Researcher: The target is a CoA-binding domain-containing protein from Campylobacter, and the design is a 65-residue minibinder.

Target sequence: MRDILNSMKNIAVVGFSPDASKSSNIVGNYLIDQGFNVYPVYPKEGEIRGHKIYQRLTDIKDMIDTVVMFRKGEFALTLLEEVKTVGAKNFWLQLGIINDEAKQKAEEFGINFIQDACIMIEHKKEK

Starting design: GLPDLDNLSDEEFYQVLDKYIEYRLKGIKMSEEEKKFFSEFEKKSMLRMAKELRKRGIKVADVMY

Predicted complex (target, then binder):
Amino acid sequence: MRDILNSMKNIAVVGFSPDASKSSNIVGNYLIDQGFNVYPVYPKEGEIRGHKIYQRLTDIKDMIDTVVMFRKGEFALTLLEEVKTVGAKNFWLQLGIINDEAKQKAEEFGINFIQDACIMIEHKKEK
Amino acid sequence: GLPDLDNLSDEEFYQVLDKYIEYRLKGIKMSEEEKKFFSEFEKKSMLRMAKELRKRGIKVADVMY
């Protein structure tokens, strides 16, 4: 856990909703507040706090070390292929999101995998 | 006014959670005041919310994300 948290710098947040009532917005904004380079990925165009919203993870041309997913667990395998494509080292499925098949596949790819944990809560523990 | 989110009784917690679930699952549009209230509720209660949703057989992602 600590090694993954210490490796984070450029974070793609997949499912970063602009709706302030959603947990994905809360956690995404926390990551921005902590000084990470945050790349929102969401199907609507626009910006979140001056950060361009990308339609797909693979549209991001900057280096991404960490991908955080706020989507249903059934999308984790599809997103994992994109995580591999962009060269990310960490793939984090948020609280309440589990996909054990994606876990096995991430291990085969050598990608650090976390599921069913809130990155904001874990980051607060290590500060 | 709205309940004090720092010291919710169990009854108050379940009442707030039930309303939040209803809004999310039925697609009811929140006012700006409701969005602010539920944002603070989630910040304080995220783990407890997820645990309760699981007990009810409700997918966390359908409600919280």

How does the binder sit?

Modeller: The structures and binding outcomes here are all predicted, and none is measured. The binder's second helix supplies much of the interface. Its Glu42 hydrogen-bonds to target Ser23, and its Arg54 forms a salt bridge with target Asp116. Between them, Lys43, Met46, Leu47 and Ala50 cover the target's hydrophobic Ile26, Val27, Leu95, Cys118 and Ile121.

From the first helix, Tyr20 and Arg24 reach the target loop around Ser21. At the binder's far end, Asp62 pairs with target Lys72, Met64 meets target Ser23, and Tyr65 rests against target Ser23, Phe70 and Ile97.

Researcher: Does the binder mutation p.Arg24Tyr, in the first helix, disrupt association with the target?

Modeller: Yes, predicted association suffers. Arginine forms a salt bridge with target Asp19, hydrogen-bonds to Ser21 and leans on Lys22. The mutant cannot be placed reliably, so I can only infer that a rigid, neutral ring suits this polar loop less well.

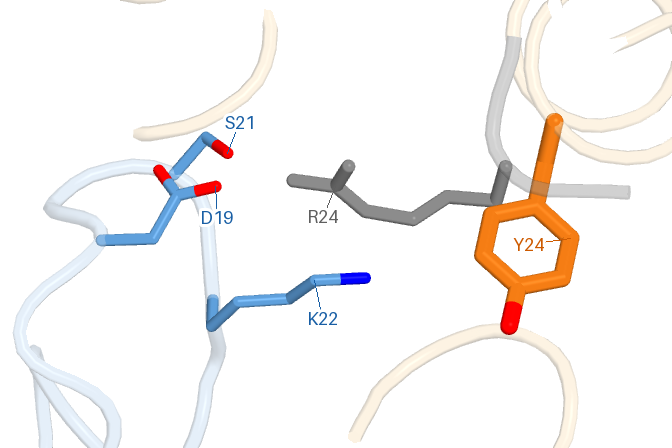
Binder p.Arg24Tyr is shown with the old side chain gray, the new one orange, and target Asp19, Ser21 and Lys22 blue. Here and below, any dashes link polar atoms that lie close in one sampled model; some don't hold up in repeat predictions, and the text doesn't count them.

Researcher: Does p.Met64Tyr, in the third helix, bring stronger binding than the incumbent, our best design so far?

Modeller: No, predicted binding weakens. Met64 lies against target Ser23, and their backbones share a hydrogen bond. Tyrosine yields no dependable bound structure; its ring may be too bulky for that close approach.

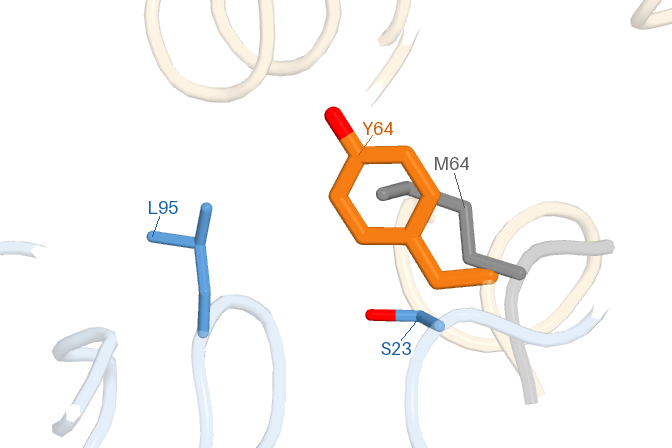
Binder p.Met64Tyr is shown with target Ser23 and Leu95.

Researcher: In which direction does p.Leu47Pro, in the second helix, push binding?

Modeller: Downward, in the prediction. Leucine nestles against target Leu95 and Ile121, while the mutant's placement is uncertain. Proline lacks the backbone hydrogen that a helix uses for bonding, so it probably distorts the helix as well as sacrificing hydrophobic contact.

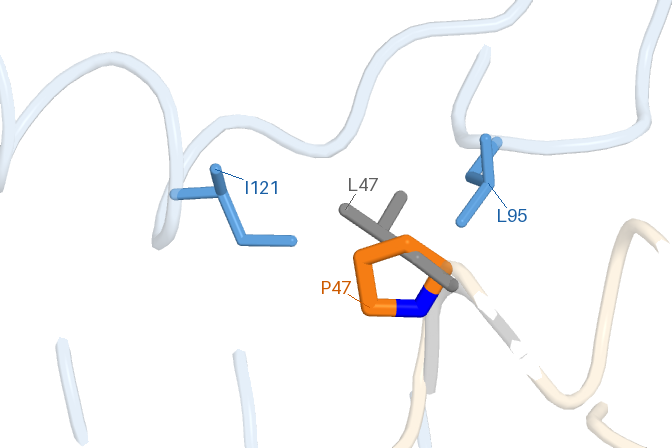
Binder p.Leu47Pro is shown with target Leu95 and Ile121.

Researcher: Would you expect p.Ser45Asn, in the same helix, to loosen the binder's hold?

Modeller: No, the modelled hold tightens, and this becomes the incumbent. Neither residue makes lasting contact with the target, and binder Tyr20 loses its hydrogen bond to the backbone of target Ser21. The contacts do not explain the gain.

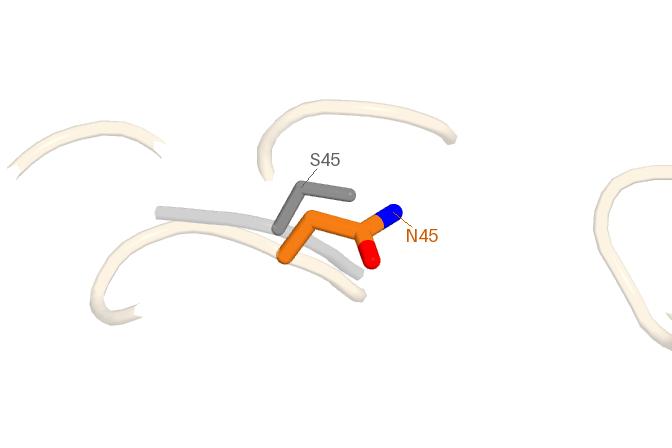
Binder p.Ser45Asn is shown with no target residue close enough to draw.

Researcher: True or false: compared with that incumbent, p.Met64Phe changes binding very little.

Modeller: False; predicted binding deteriorates. Phenylalanine only grazes target Ser23 and Leu95, without methionine's backbone hydrogen bond. Binder Lys35 gains a salt bridge to target Asp19, but binder Arg24 loses its links to Asp19 and Ser21. Since both aromatics fare worse, the ring seems a likelier problem than tyrosine's hydroxyl.

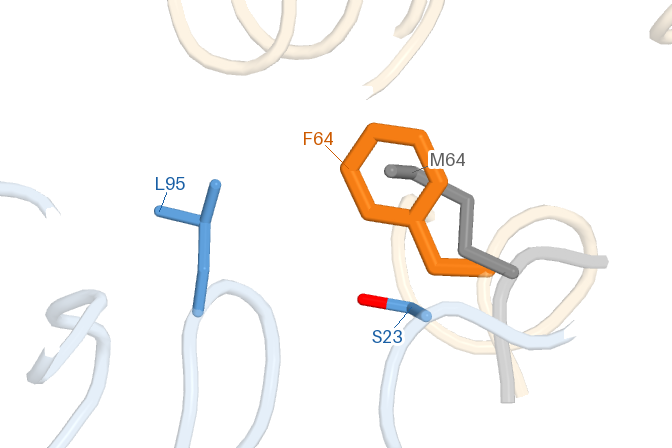
Binder p.Met64Phe is shown with target Ser23 and Leu95.

Researcher: Does p.Lys43Leu, in the second helix, disrupt association?

Modeller: Yes, predicted association is severely disrupted. Lysine rests against target Ile26, whereas the leucine variant has no trustworthy placement. The site may prefer a flexible chain whose stem touches the target while its charged tip stays in water.

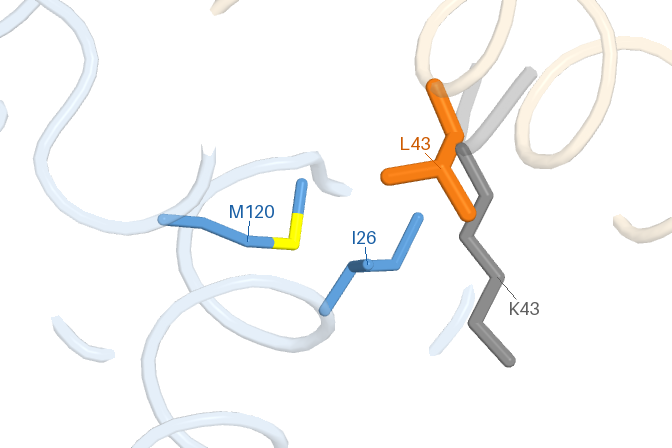
Binder p.Lys43Leu is shown with target Ile26 and Met120.

Researcher: Does p.Lys59Asp, in the loop before the third helix, bring stronger binding?

Modeller: Yes, stronger binding is predicted, and Asp59 joins Asn45 in the incumbent. Lysine has no stable target contact, while aspartate just brushes target Lys72. Binder Glu42 also gains contact with target Lys22. Replacing a positive charge with a negative one near Lys72 plausibly helps, since charges attract even without close packing.

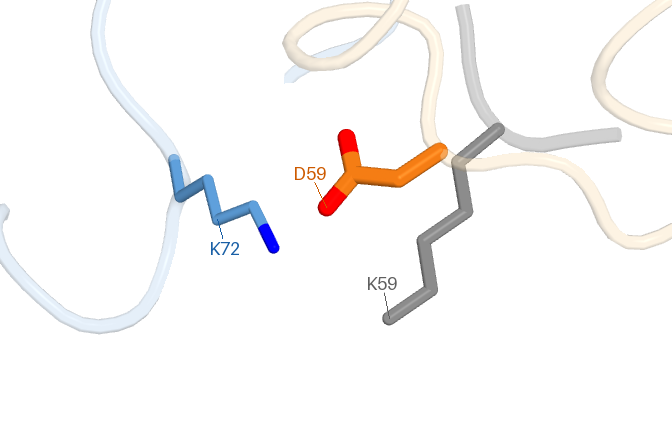
Binder p.Lys59Asp is shown with target Lys72.

Researcher: Which way does p.Lys43Glu push binding?

Modeller: Downward, as modelled. Glutamate keeps lysine's contact with target Ile26. Elsewhere, binder Ser39 gains a hydrogen bond to the backbone of target Ala20, and binder Arg24 approaches the similarly charged target Lys22. These mixed changes leave the cause unclear, though a second negative charge beside binder Glu42 may be unfavorable.

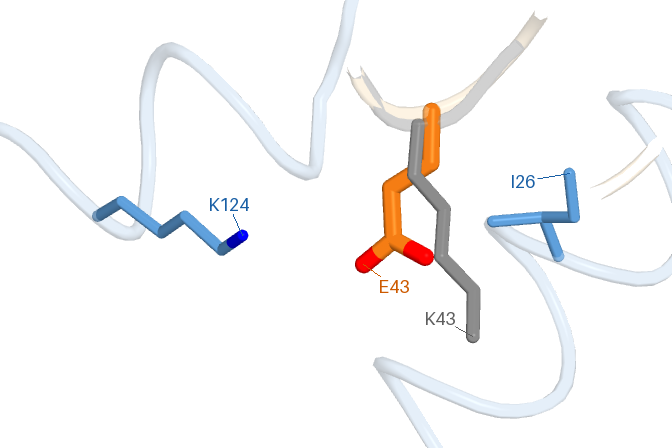
Binder p.Lys43Glu is shown with target Ile26 and Lys124.

Researcher: Would you expect p.Met64Ile to loosen the hold?

Modeller: Yes, the predicted hold loosens greatly. No reliable arrangement emerges to show what becomes of methionine's contacts with target Ser23. Isoleucine branches beside the backbone and favors helices less. Together with the aromatic trials, this suggests that the site needs a slender, flexible chain, and that hydrophobicity alone is insufficient.

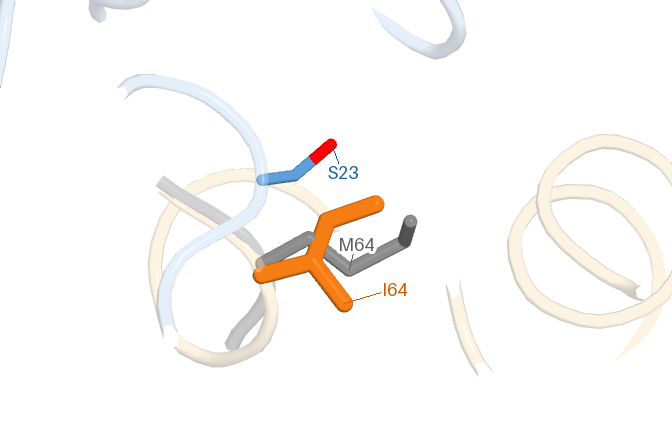
Binder p.Met64Ile is shown with target Ser23.

Researcher: True or false: p.Ala61Ser, in the third helix, changes binding very little.

Modeller: False; computed binding deteriorates. Both residues sit against target Lys72. Binder Asp59 gains a salt bridge to that lysine, while binder Arg24 nears the positive charge of target Lys22. The contacts give no clear explanation, but serine's weaker preference for helices could contribute.

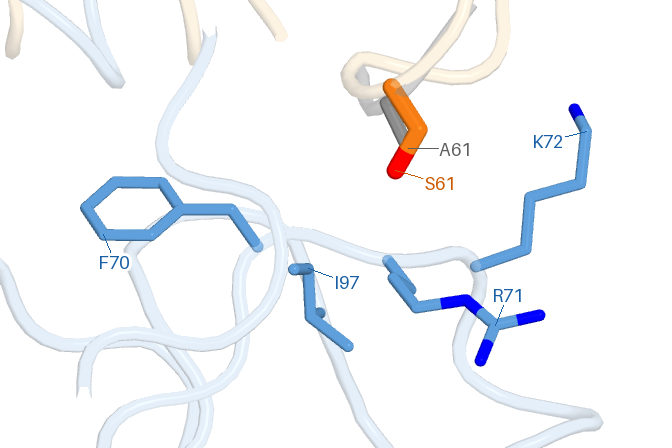
Binder p.Ala61Ser is shown with target Phe70, Arg71, Lys72 and Ile97.

Researcher: Does p.Glu42Trp, in the second helix, disrupt association?

Modeller: Yes, association is predicted to weaken. Glutamate touches target Lys22 and Ile26 and hydrogen-bonds to both the backbone and side chain of Ser23. Tryptophan spreads across target Ser23, Ile26, Val27 and Met120 but makes neither bond.

Binder Met46 gains contact with target Ile121, and binder Met64 gains a backbone hydrogen bond to Ser23. However, binder Arg24 loses its bonds to target Asp19 and Ser21 and approaches Lys22. The extra packing apparently cannot replace the polar contacts.

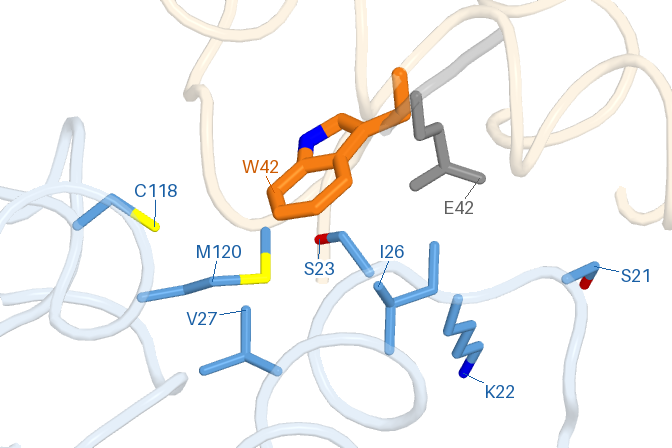
Binder p.Glu42Trp is shown with target residues including Ser23, Ile26, Val27 and Met120.

Researcher: Does p.Glu42Gln bring stronger binding than the incumbent?

Modeller: Yes, predicted binding strengthens, and Gln42 is carried forward with Asn45 and Asp59. Glutamine keeps the hydrogen bonds to target Ser23 and the contact with Ile26, and adds a bond to the backbone of Ser21. Its amide can donate hydrogen bonds as well as accept them, which may explain its advantage over glutamate.

Binder Arg24 again loses its bonds to target Asp19 and Ser21 and nears Lys22, so that shift alone is unlikely to explain the tryptophan result.

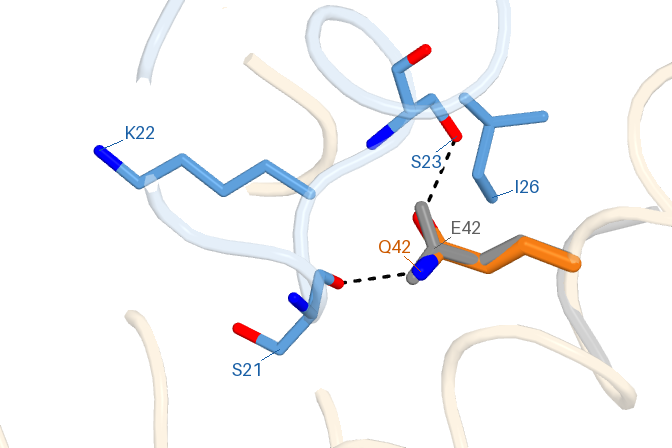
Binder p.Glu42Gln is shown with target Ser21, Lys22, Ser23 and Ile26.

Researcher: In which direction does p.Arg24Val push binding?

Modeller: Downward, by prediction. Arginine now lies against target Lys22 despite their like charges. Valine removes the repulsion but scarcely reaches that lysine. New contacts, from binder Asp59 to target Lys72 and from the backbone of binder Val63 to Lys22, do not make up the difference. With tyrosine also worse, arginine's reach and flexibility probably matter.

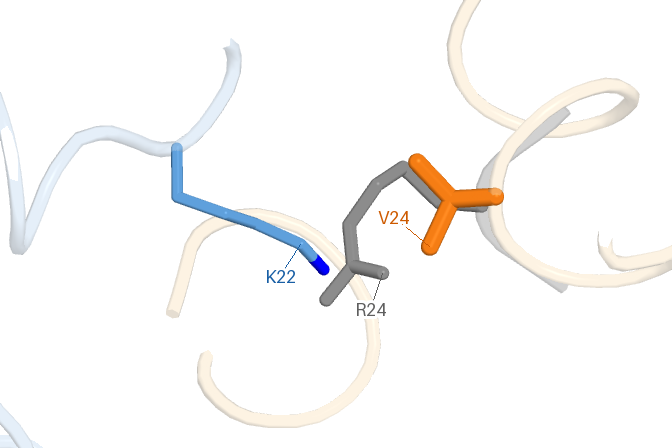
Binder p.Arg24Val is shown with target Lys22.

Researcher: Would you expect p.Ile28Leu, in the loop after the first helix, to loosen the hold?

Modeller: No, the expected hold is about the same. Neither residue consistently touches the target, so this conservative swap probably has little to alter. The incumbent keeps Ile28.

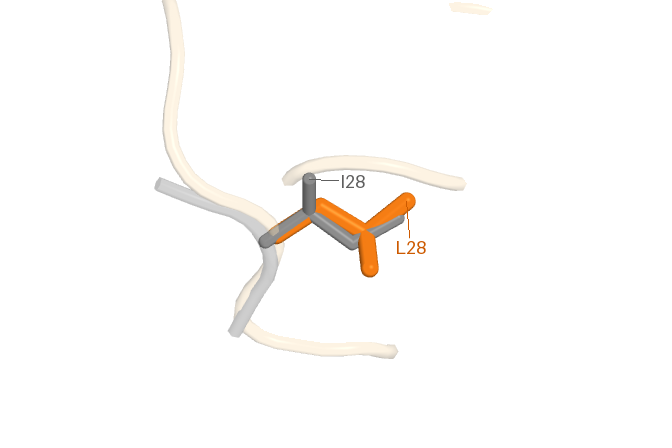
Binder p.Ile28Leu is shown with no target residue close enough to draw.

Researcher: True or false: with Gln42 now present, p.Lys43Glu changes binding very little.

Modeller: True, as predicted here, and Lys43 stays. Either residue touches target Ile26, although binder Gln42 loses its own contact with Ile26 in the mutant. The earlier penalty may have depended on neighboring Glu42, which shows why a mutation has to be judged in its surrounding sequence.

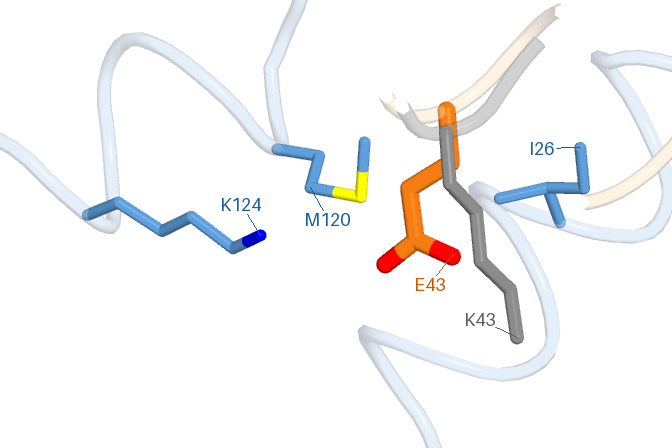
Binder p.Lys43Glu is shown with target Ile26, Met120 and Lys124.

Researcher: Does p.Lys51Ala, in the second helix, disrupt association?

Modeller: No, predicted association is essentially unaffected, and the incumbent stands. Neither residue has a persistent target contact, and alanine presumably preserves the helix.

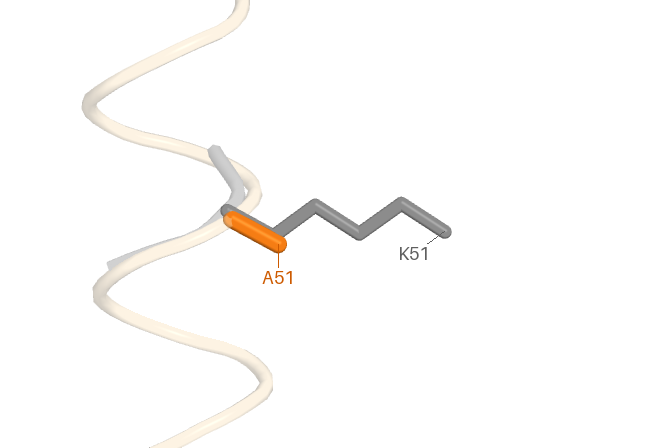
Binder p.Lys51Ala is shown with no target residue close enough to draw.

Researcher: Which design is best overall?

Modeller: The one carrying p.Glu42Gln, p.Ser45Asn and p.Lys59Asp. Its predicted binding is far better than the starting design's, and its interface is modelled with confidence.

Final design: GLPDLDNLSDEEFYQVLDKYIEYRLKGIKMSEEEKKFFSEFQKKNMLRMAKELRKRGIDVADVMY

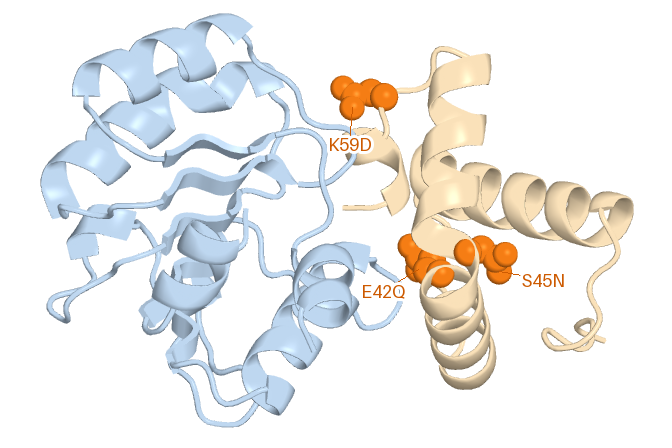
The final complex is shown with the target pale blue, the binder pale orange, and the changed side chains Gln42, Asn45 and Asp59 as orange spheres.

Researcher: What does this target want from a binder?

Modeller: The predictions favor hydrogen-bonding partners around target Ser21 and Ser23, supplied by binder Tyr20, Gln42 and the backbone of Met64. They also favor negative charge near target Lys72, which forms salt bridges with binder Asp59 and Asp62 in the final design.

Binder Met46, Leu47 and Ala50 provide nonpolar cover for the target's hydrophobic patch. Binder Tyr65 lies against target Phe70 and Ile97, and binder Arg54 pairs with target Asp116. Of these, only Leu47 is tested by a mutation, so the other roles rest on modelled contacts alone.

On the binder, the predictions prefer glutamine at 42, slender methionine at 64, alanine at 61, and long, flexible, charged chains at 24 and 43. Asparagine at 45 is favored for reasons that remain unclear. They argue against aromatic rings or isoleucine at 64, tryptophan at 42, leucine at 43, tyrosine or valine at 24, serine at 61, and proline at 47, within the helix that carries much of the interface.